# Fitting a minibinder to bacterial Lon protease 1

A surface that mixes hydrophobic side chains with charged groups poses a chemical dilemma. A binder gains by covering the hydrophobic parts, but pays for any polar group that it strips of water and leaves without a partner. Our site on bacterial Lon protease 1 is such a surface. All structures here are computed, and every statement about binding rests on a prediction, not a measurement.

Target sequence: MRLALEVRRRVKEQQKRIGAAEFRNTHFSYTIGTEGVEKFVSTPELQSQSGIGDEPLECGQIWTLSPGGQEEHPGLFRLEVTEGPGSGVRVLNNPVPAPFKESIRCAEQNLYARATQLVGDRDPREHEFSVQIRGFDAAKSGAKTGVASLIALSSALLRKSVRGGLVVVGEVTLGGTIEPVHNAVSLAELAIEKGAKSLLLPVACRKQLFDLSDDMATKLDIEFYQDARDALLKALVD

Starting minibinder: MGDGIPTPAEIREGLRKLARAAIAARAAGDIESDNIAFLADFFLRRYDRTGDLKDLRKARVQAERLRRRQ

The binder has 70 residues, and all residues numbered above 200 belong to the target. The binder's second helix lays F38, L39 and F42 over a hydrophobic patch formed by L209, F210 and F224, with salt bridges around it. Each mutant is made from the running best, initially the starting design, and a change is carried forward only if the mutant outperforms it.

## F42L

The F42L mutant ties with the running best in silico. Phenylalanine rests against target L209 and F210, whereas the smaller leucine keeps only F210. Binder F38 and F43 gain contacts while R46 and K58 rearrange or lose backbone hydrogen bonds, so the effects may cancel.

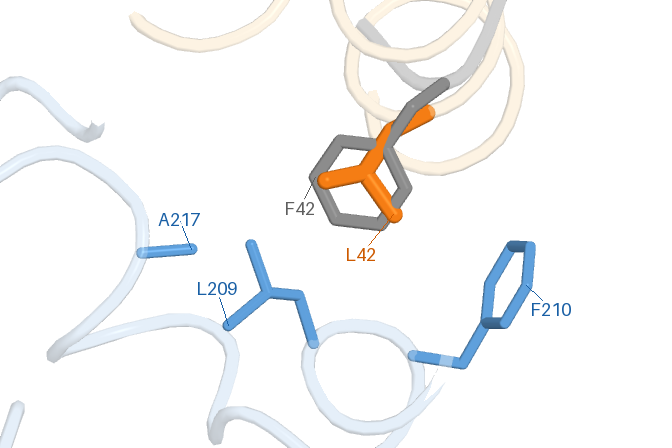
F42L beside target L209, F210 and A217, with the old side chain gray, the new one orange and target residues blue. Each close-up shows one of several predicted models, with close polar atoms joined by dashes; the description keeps to bonds found in a majority of the models.

## F43Y

Adding a hydroxyl through F43Y makes no clear difference in silico, so F43 stays. This helix 2 ring grazes target A217, and as tyrosine it also brushes L220 and I222, without a hydrogen bond to either. Elsewhere K58 gains contact with T218, and N35 leaves V203.

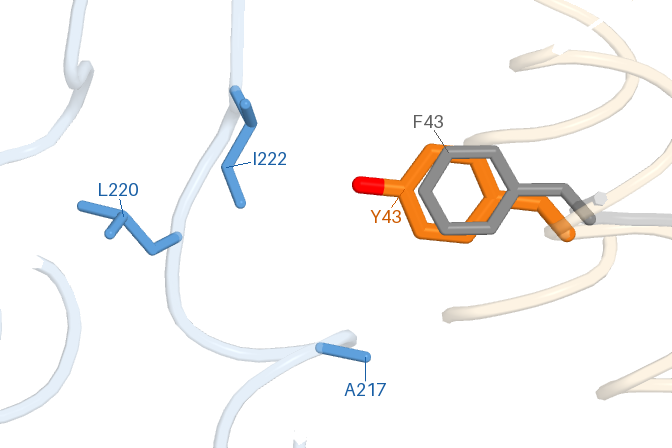
F43Y near target A217, L220 and I222.

## K58I

In helix 3, K58I underperforms in silico. Lysine donates hydrogen bonds to the backbone of target A217 and T218 and forms a salt bridge with D221. An isoleucine side chain can do neither, a likely cause, although the mutant cannot be reliably placed on the target.

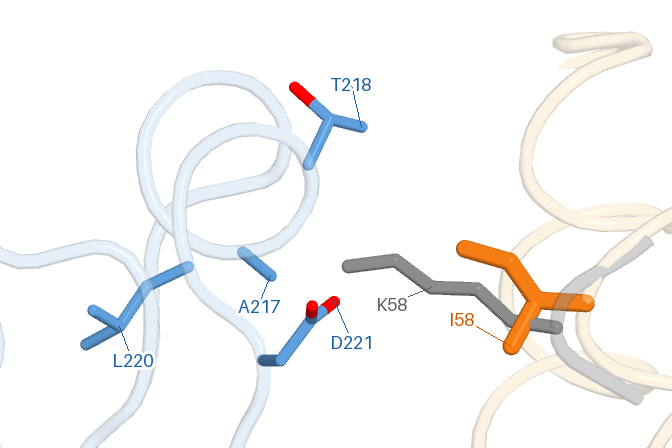
K58I with target A217, T218, L220 and D221.

## F42W

The F42W mutant underperforms the running best in silico. Tryptophan may be too bulky for the place phenylalanine occupies against target L209 and F210, but the modelled complex is too uncertain to show a clash.

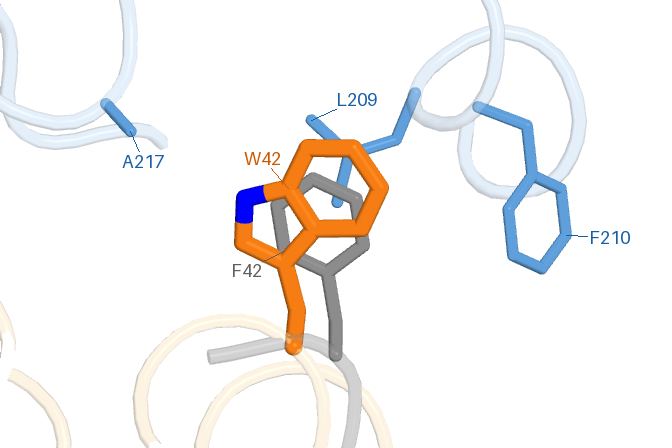
F42W beside target L209, F210 and A217.

## F38A

Removing a ring with F38A gives a mutant that underperforms in silico. F38 lies against target R206 and F210, and a methyl group probably leaves much of that surface uncovered. No dependable binding geometry emerges for alanine.

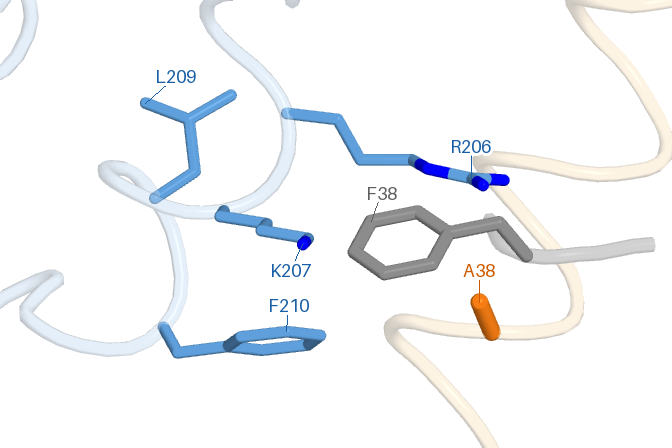
F38A among target R206, K207, L209 and F210.

## R46H

R46H, in helix 2, outperforms the starting design in silico and becomes the running best. Arginine forms a salt bridge with target D214 and a hydrogen bond to its backbone. Histidine hydrogen-bonds to the D214 side chain instead, while still resting against D214 and A217.

Binder T50 now meets D214, D52 meets T218 and F38 reaches F224, although N35 leaves V203 and F42 leaves F210. A shorter side chain may let the helix settle differently, which could be worth more than an exposed salt bridge.

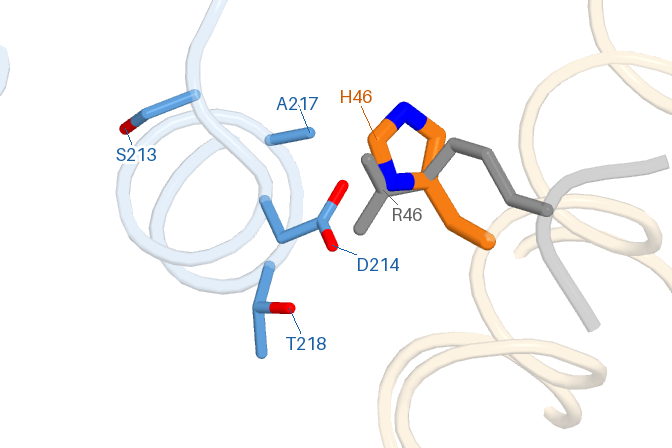
R46H with target S213, D214, A217 and T218.

## N35L

N35L underperforms by a wide margin in silico. In the running best, this helix 2 asparagine hydrogen-bonds to target R206. Leucine is similar in size but offers arginine no acceptor, which suggests that polarity matters here. Its own contacts cannot be assigned with confidence.

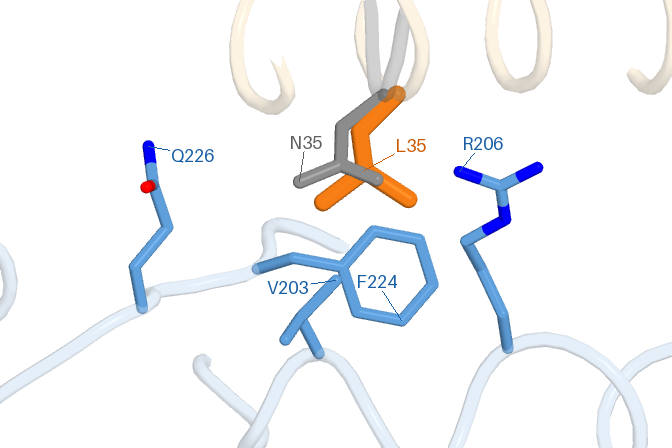
N35L, laid onto the earlier design's pose, near target V203, R206, F224 and Q226.

## F38V

The F38V mutant greatly underperforms in silico. The ring now spans target R206, F210 and F224, and without it the binder's placement is uncertain. Valine is hydrophobic, but probably too short to bridge these residues, and its β-branching suits helices poorly.

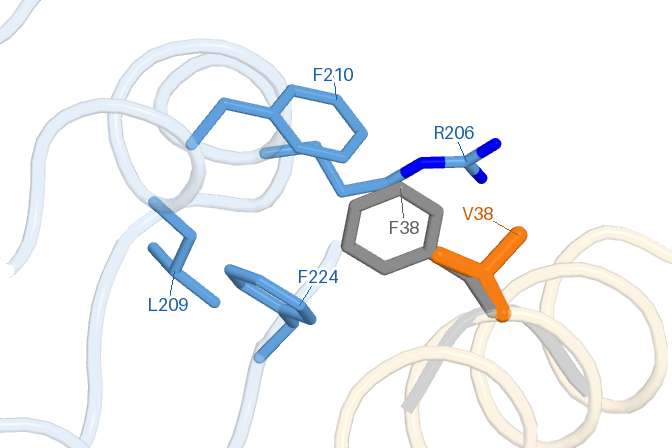
F38V, superposed on the earlier design's pose, with target R206, L209, F210 and F224.

## D34E

Though conservative, D34E underperforms in silico. Either acid at this helix 2 position forms a salt bridge with target R206. Glutamate adds packing against that arginine, and N35 gains contact with F224, so the contacts do not explain the result.

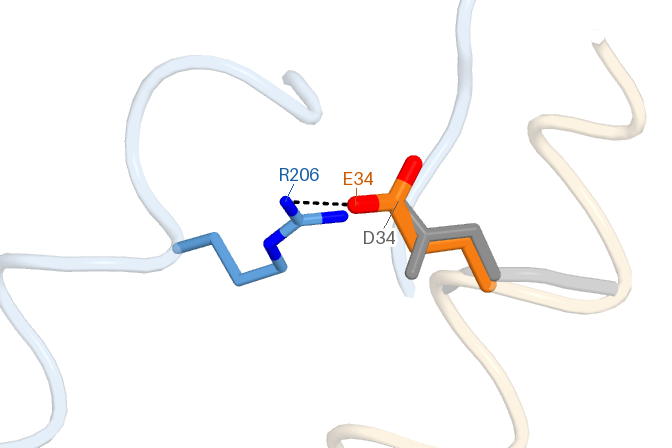
D34E beside target R206.

## K58F

With K58F, the design underperforms severely in silico. Here lysine hydrogen-bonds to the backbone of target A217, T218 and L220 and lies against D221. Phenylalanine, like isoleucine, yields no trustworthy complex, consistent with these backbone carbonyls needing a donor.

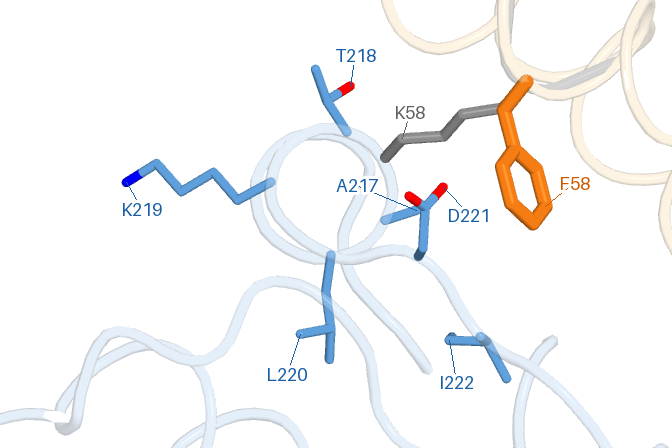
K58F, laid onto the earlier design's pose, along target A217 through I222.

## R65K

R65K matches the running best in silico and is not kept. The helix 3 arginine sits near target K234, another positive charge, while lysine makes no persistent target contact. Any repulsion relieved appears to be minor.

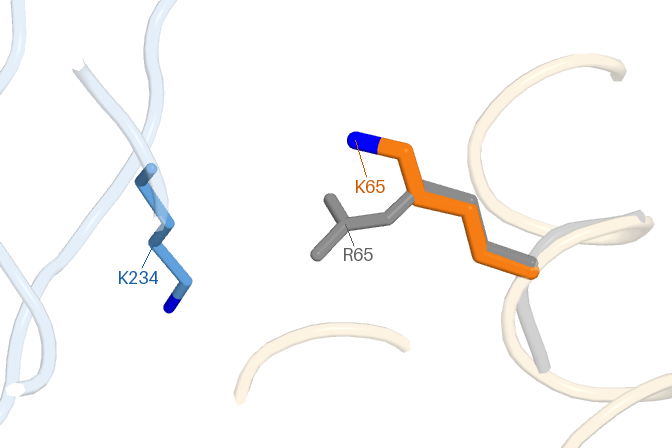
R65K near target K234.

## F43Y with H46 present

On this background, F43Y outperforms the running best in silico and is carried forward. Phenylalanine only skims target A217, L220 and I222, but the tyrosine hydroxyl hydrogen-bonds to the backbone of L220 and I222. Meanwhile N35 gains F224 and D52 loses T218.

The same change was neutral with R46 present. Histidine at 46 seems to position the helix so that the hydroxyl finds partners, which illustrates how one residue's value can depend on another.

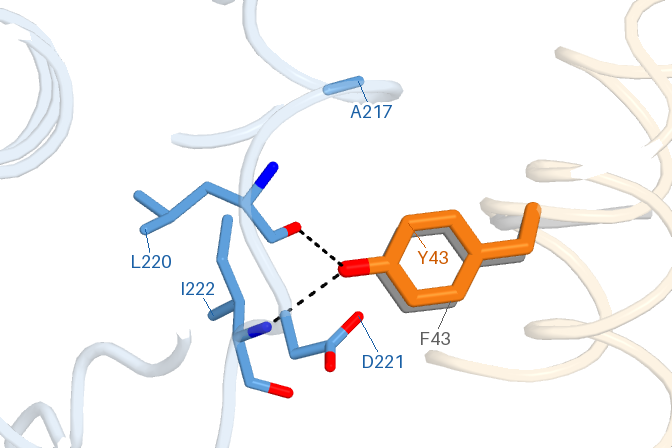
F43Y with target A217, L220, D221 and I222.

## F38Q

F38Q heavily underperforms in silico. A flexible amide replaces the ring that covers target R206, F210 and F224, and the prediction settles on no reliable arrangement. Taken with alanine and valine, this points to a need for a broad nonpolar face.

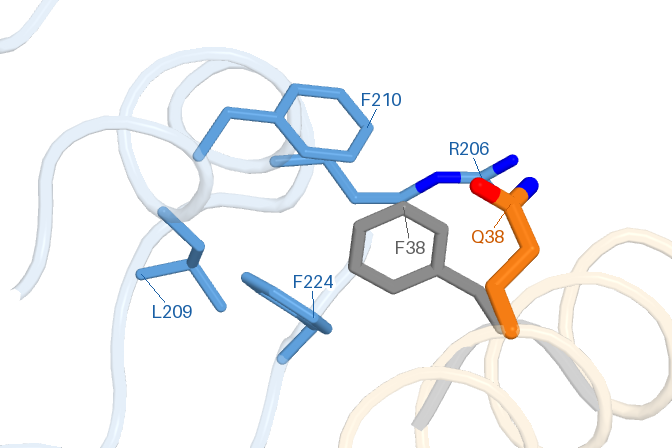
F38Q, superposed on the earlier design's pose, among target R206, L209, F210 and F224.

## F42L with Y43 and H46 present

F42L comes out level with the running best in silico, so F42 stays. The ring presses against target L209 and A217, while leucine only brushes L209 and L212, and Y43 loses its hydrogen bond to L220. Close packing at position 42 appears dispensable.

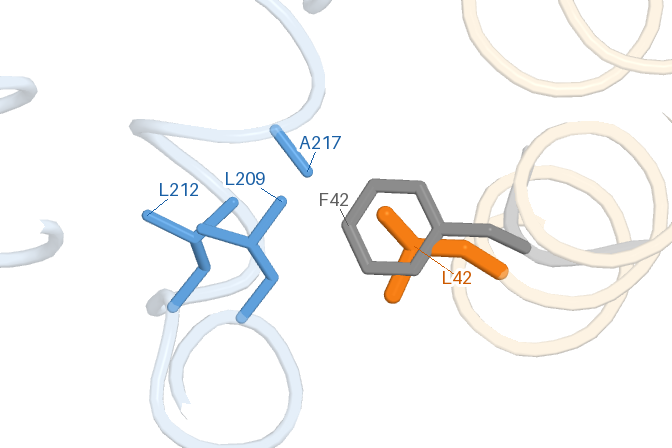
F42L near target L209, L212 and A217.

## D55L

The helix 3 change D55L far outperforms the running best in silico and is kept. Aspartate touches target T218 and hydrogen-bonds to it, whereas leucine gives up that bond and covers both A217 and T218. F38 also gains L209, and F42 gains L212.

Alanine and threonine both present methyl groups. Leucine plausibly suits them better than a carboxylate, which is costly to remove from water even when it makes a hydrogen bond.

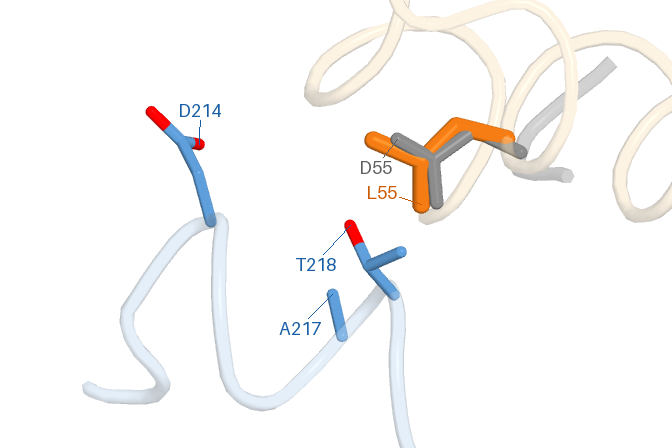
D55L beside target D214, A217 and T218.

## H46M

The H46M mutant underperforms in silico. Methionine preserves the packing against target D214 and A217 but loses the hydrogen bond to D214. In addition, F38 leaves L209, and both the L39 contact and the Y43 hydrogen bond with I222 disappear. Histidine's compact polar ring may help seat the whole helix.

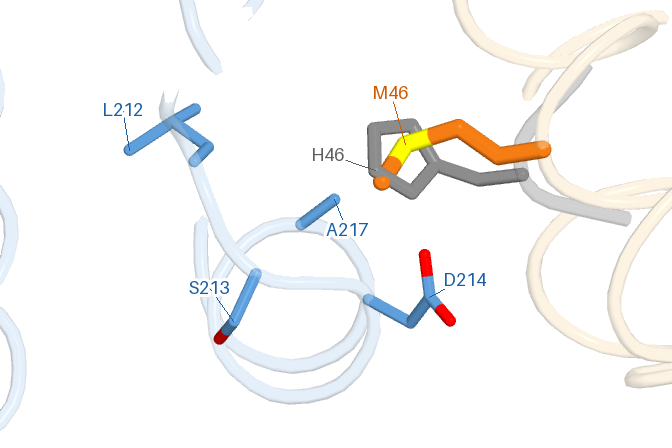
H46M with target L212, S213, D214 and A217.

## R26K

In helix 1, R26K performs on a par with the running best in silico and is set aside. Both side chains hold a positive charge near target R206, so any repulsion presumably persists.

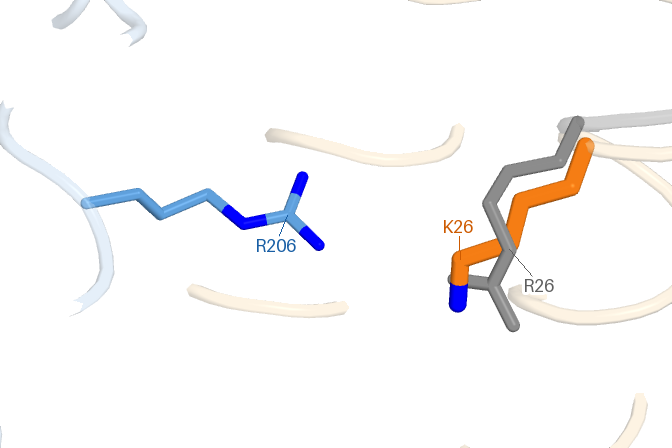
R26K near target R206.

## F42L with Y43, H46 and L55 present

Here F42L outperforms the running best in silico and is retained. Phenylalanine lies against target L209, L212 and A217, while leucine makes only glancing contact with L209 and L212, so the contacts do not account for the gain. Only D55L separates this background from the one where F42L last tied, suggesting that the two positions are coupled.

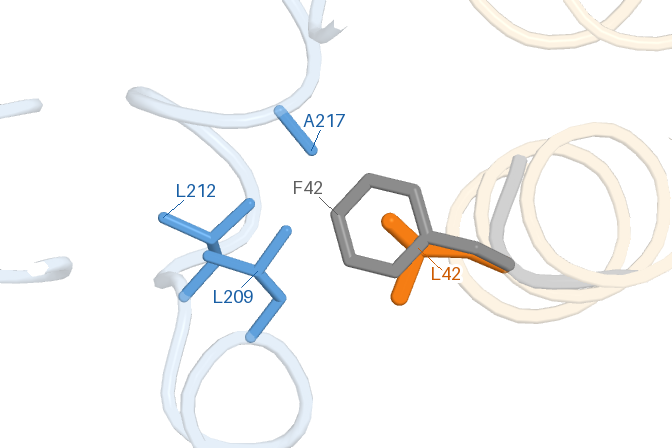
F42L beside target L209, L212 and A217.

## The design with F42L, F43Y, R46H and D55L

The best design overall carries these four changes. It far outperforms the start in silico, and its interface is predicted with confidence.

Final sequence: MGDGIPTPAEIREGLRKLARAAIAARAAGDIESDNIAFLADLYLRHYDRTGDLKLLRKARVQAERLRRRQ

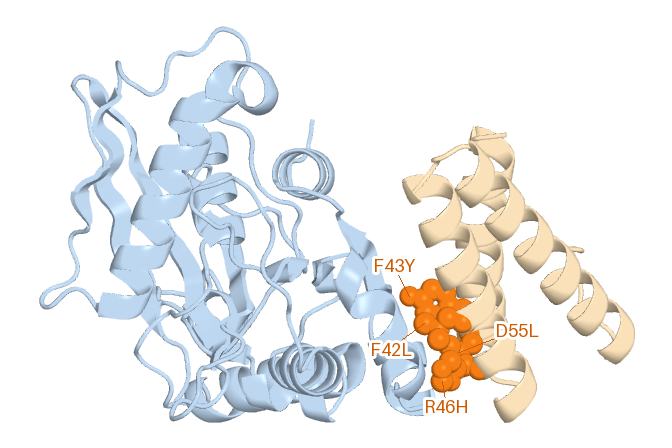
The final complex, with the target pale blue, the binder pale orange and the side chains that differ from the start as orange spheres.

## What this target wants from a binder

The predictions favor a hydrophobic center built on binder F38, whose ring covers target R206, L209, F210 and F224, with L39 beside it on I222 and F224. They also favor leucine over aspartate at 55, against A217 and T218. At 42, leucine equals or beats phenylalanine, depending on its neighbors.

Around this center, they favor well-placed polar groups: D34 and N35 for target R206, H46 for D214, Y43 for the I222 backbone once H46 is present, and K58 for D221 and the nearby backbone carbonyls. Arginine and lysine look interchangeable at the peripheral positions 26 and 65.

The changes to avoid, by these predictions, are a small or polar residue at 38, tryptophan at 42, a longer acid at 34, and nonpolar replacements for the hydrogen-bonding side chains at 35, 46 and 58.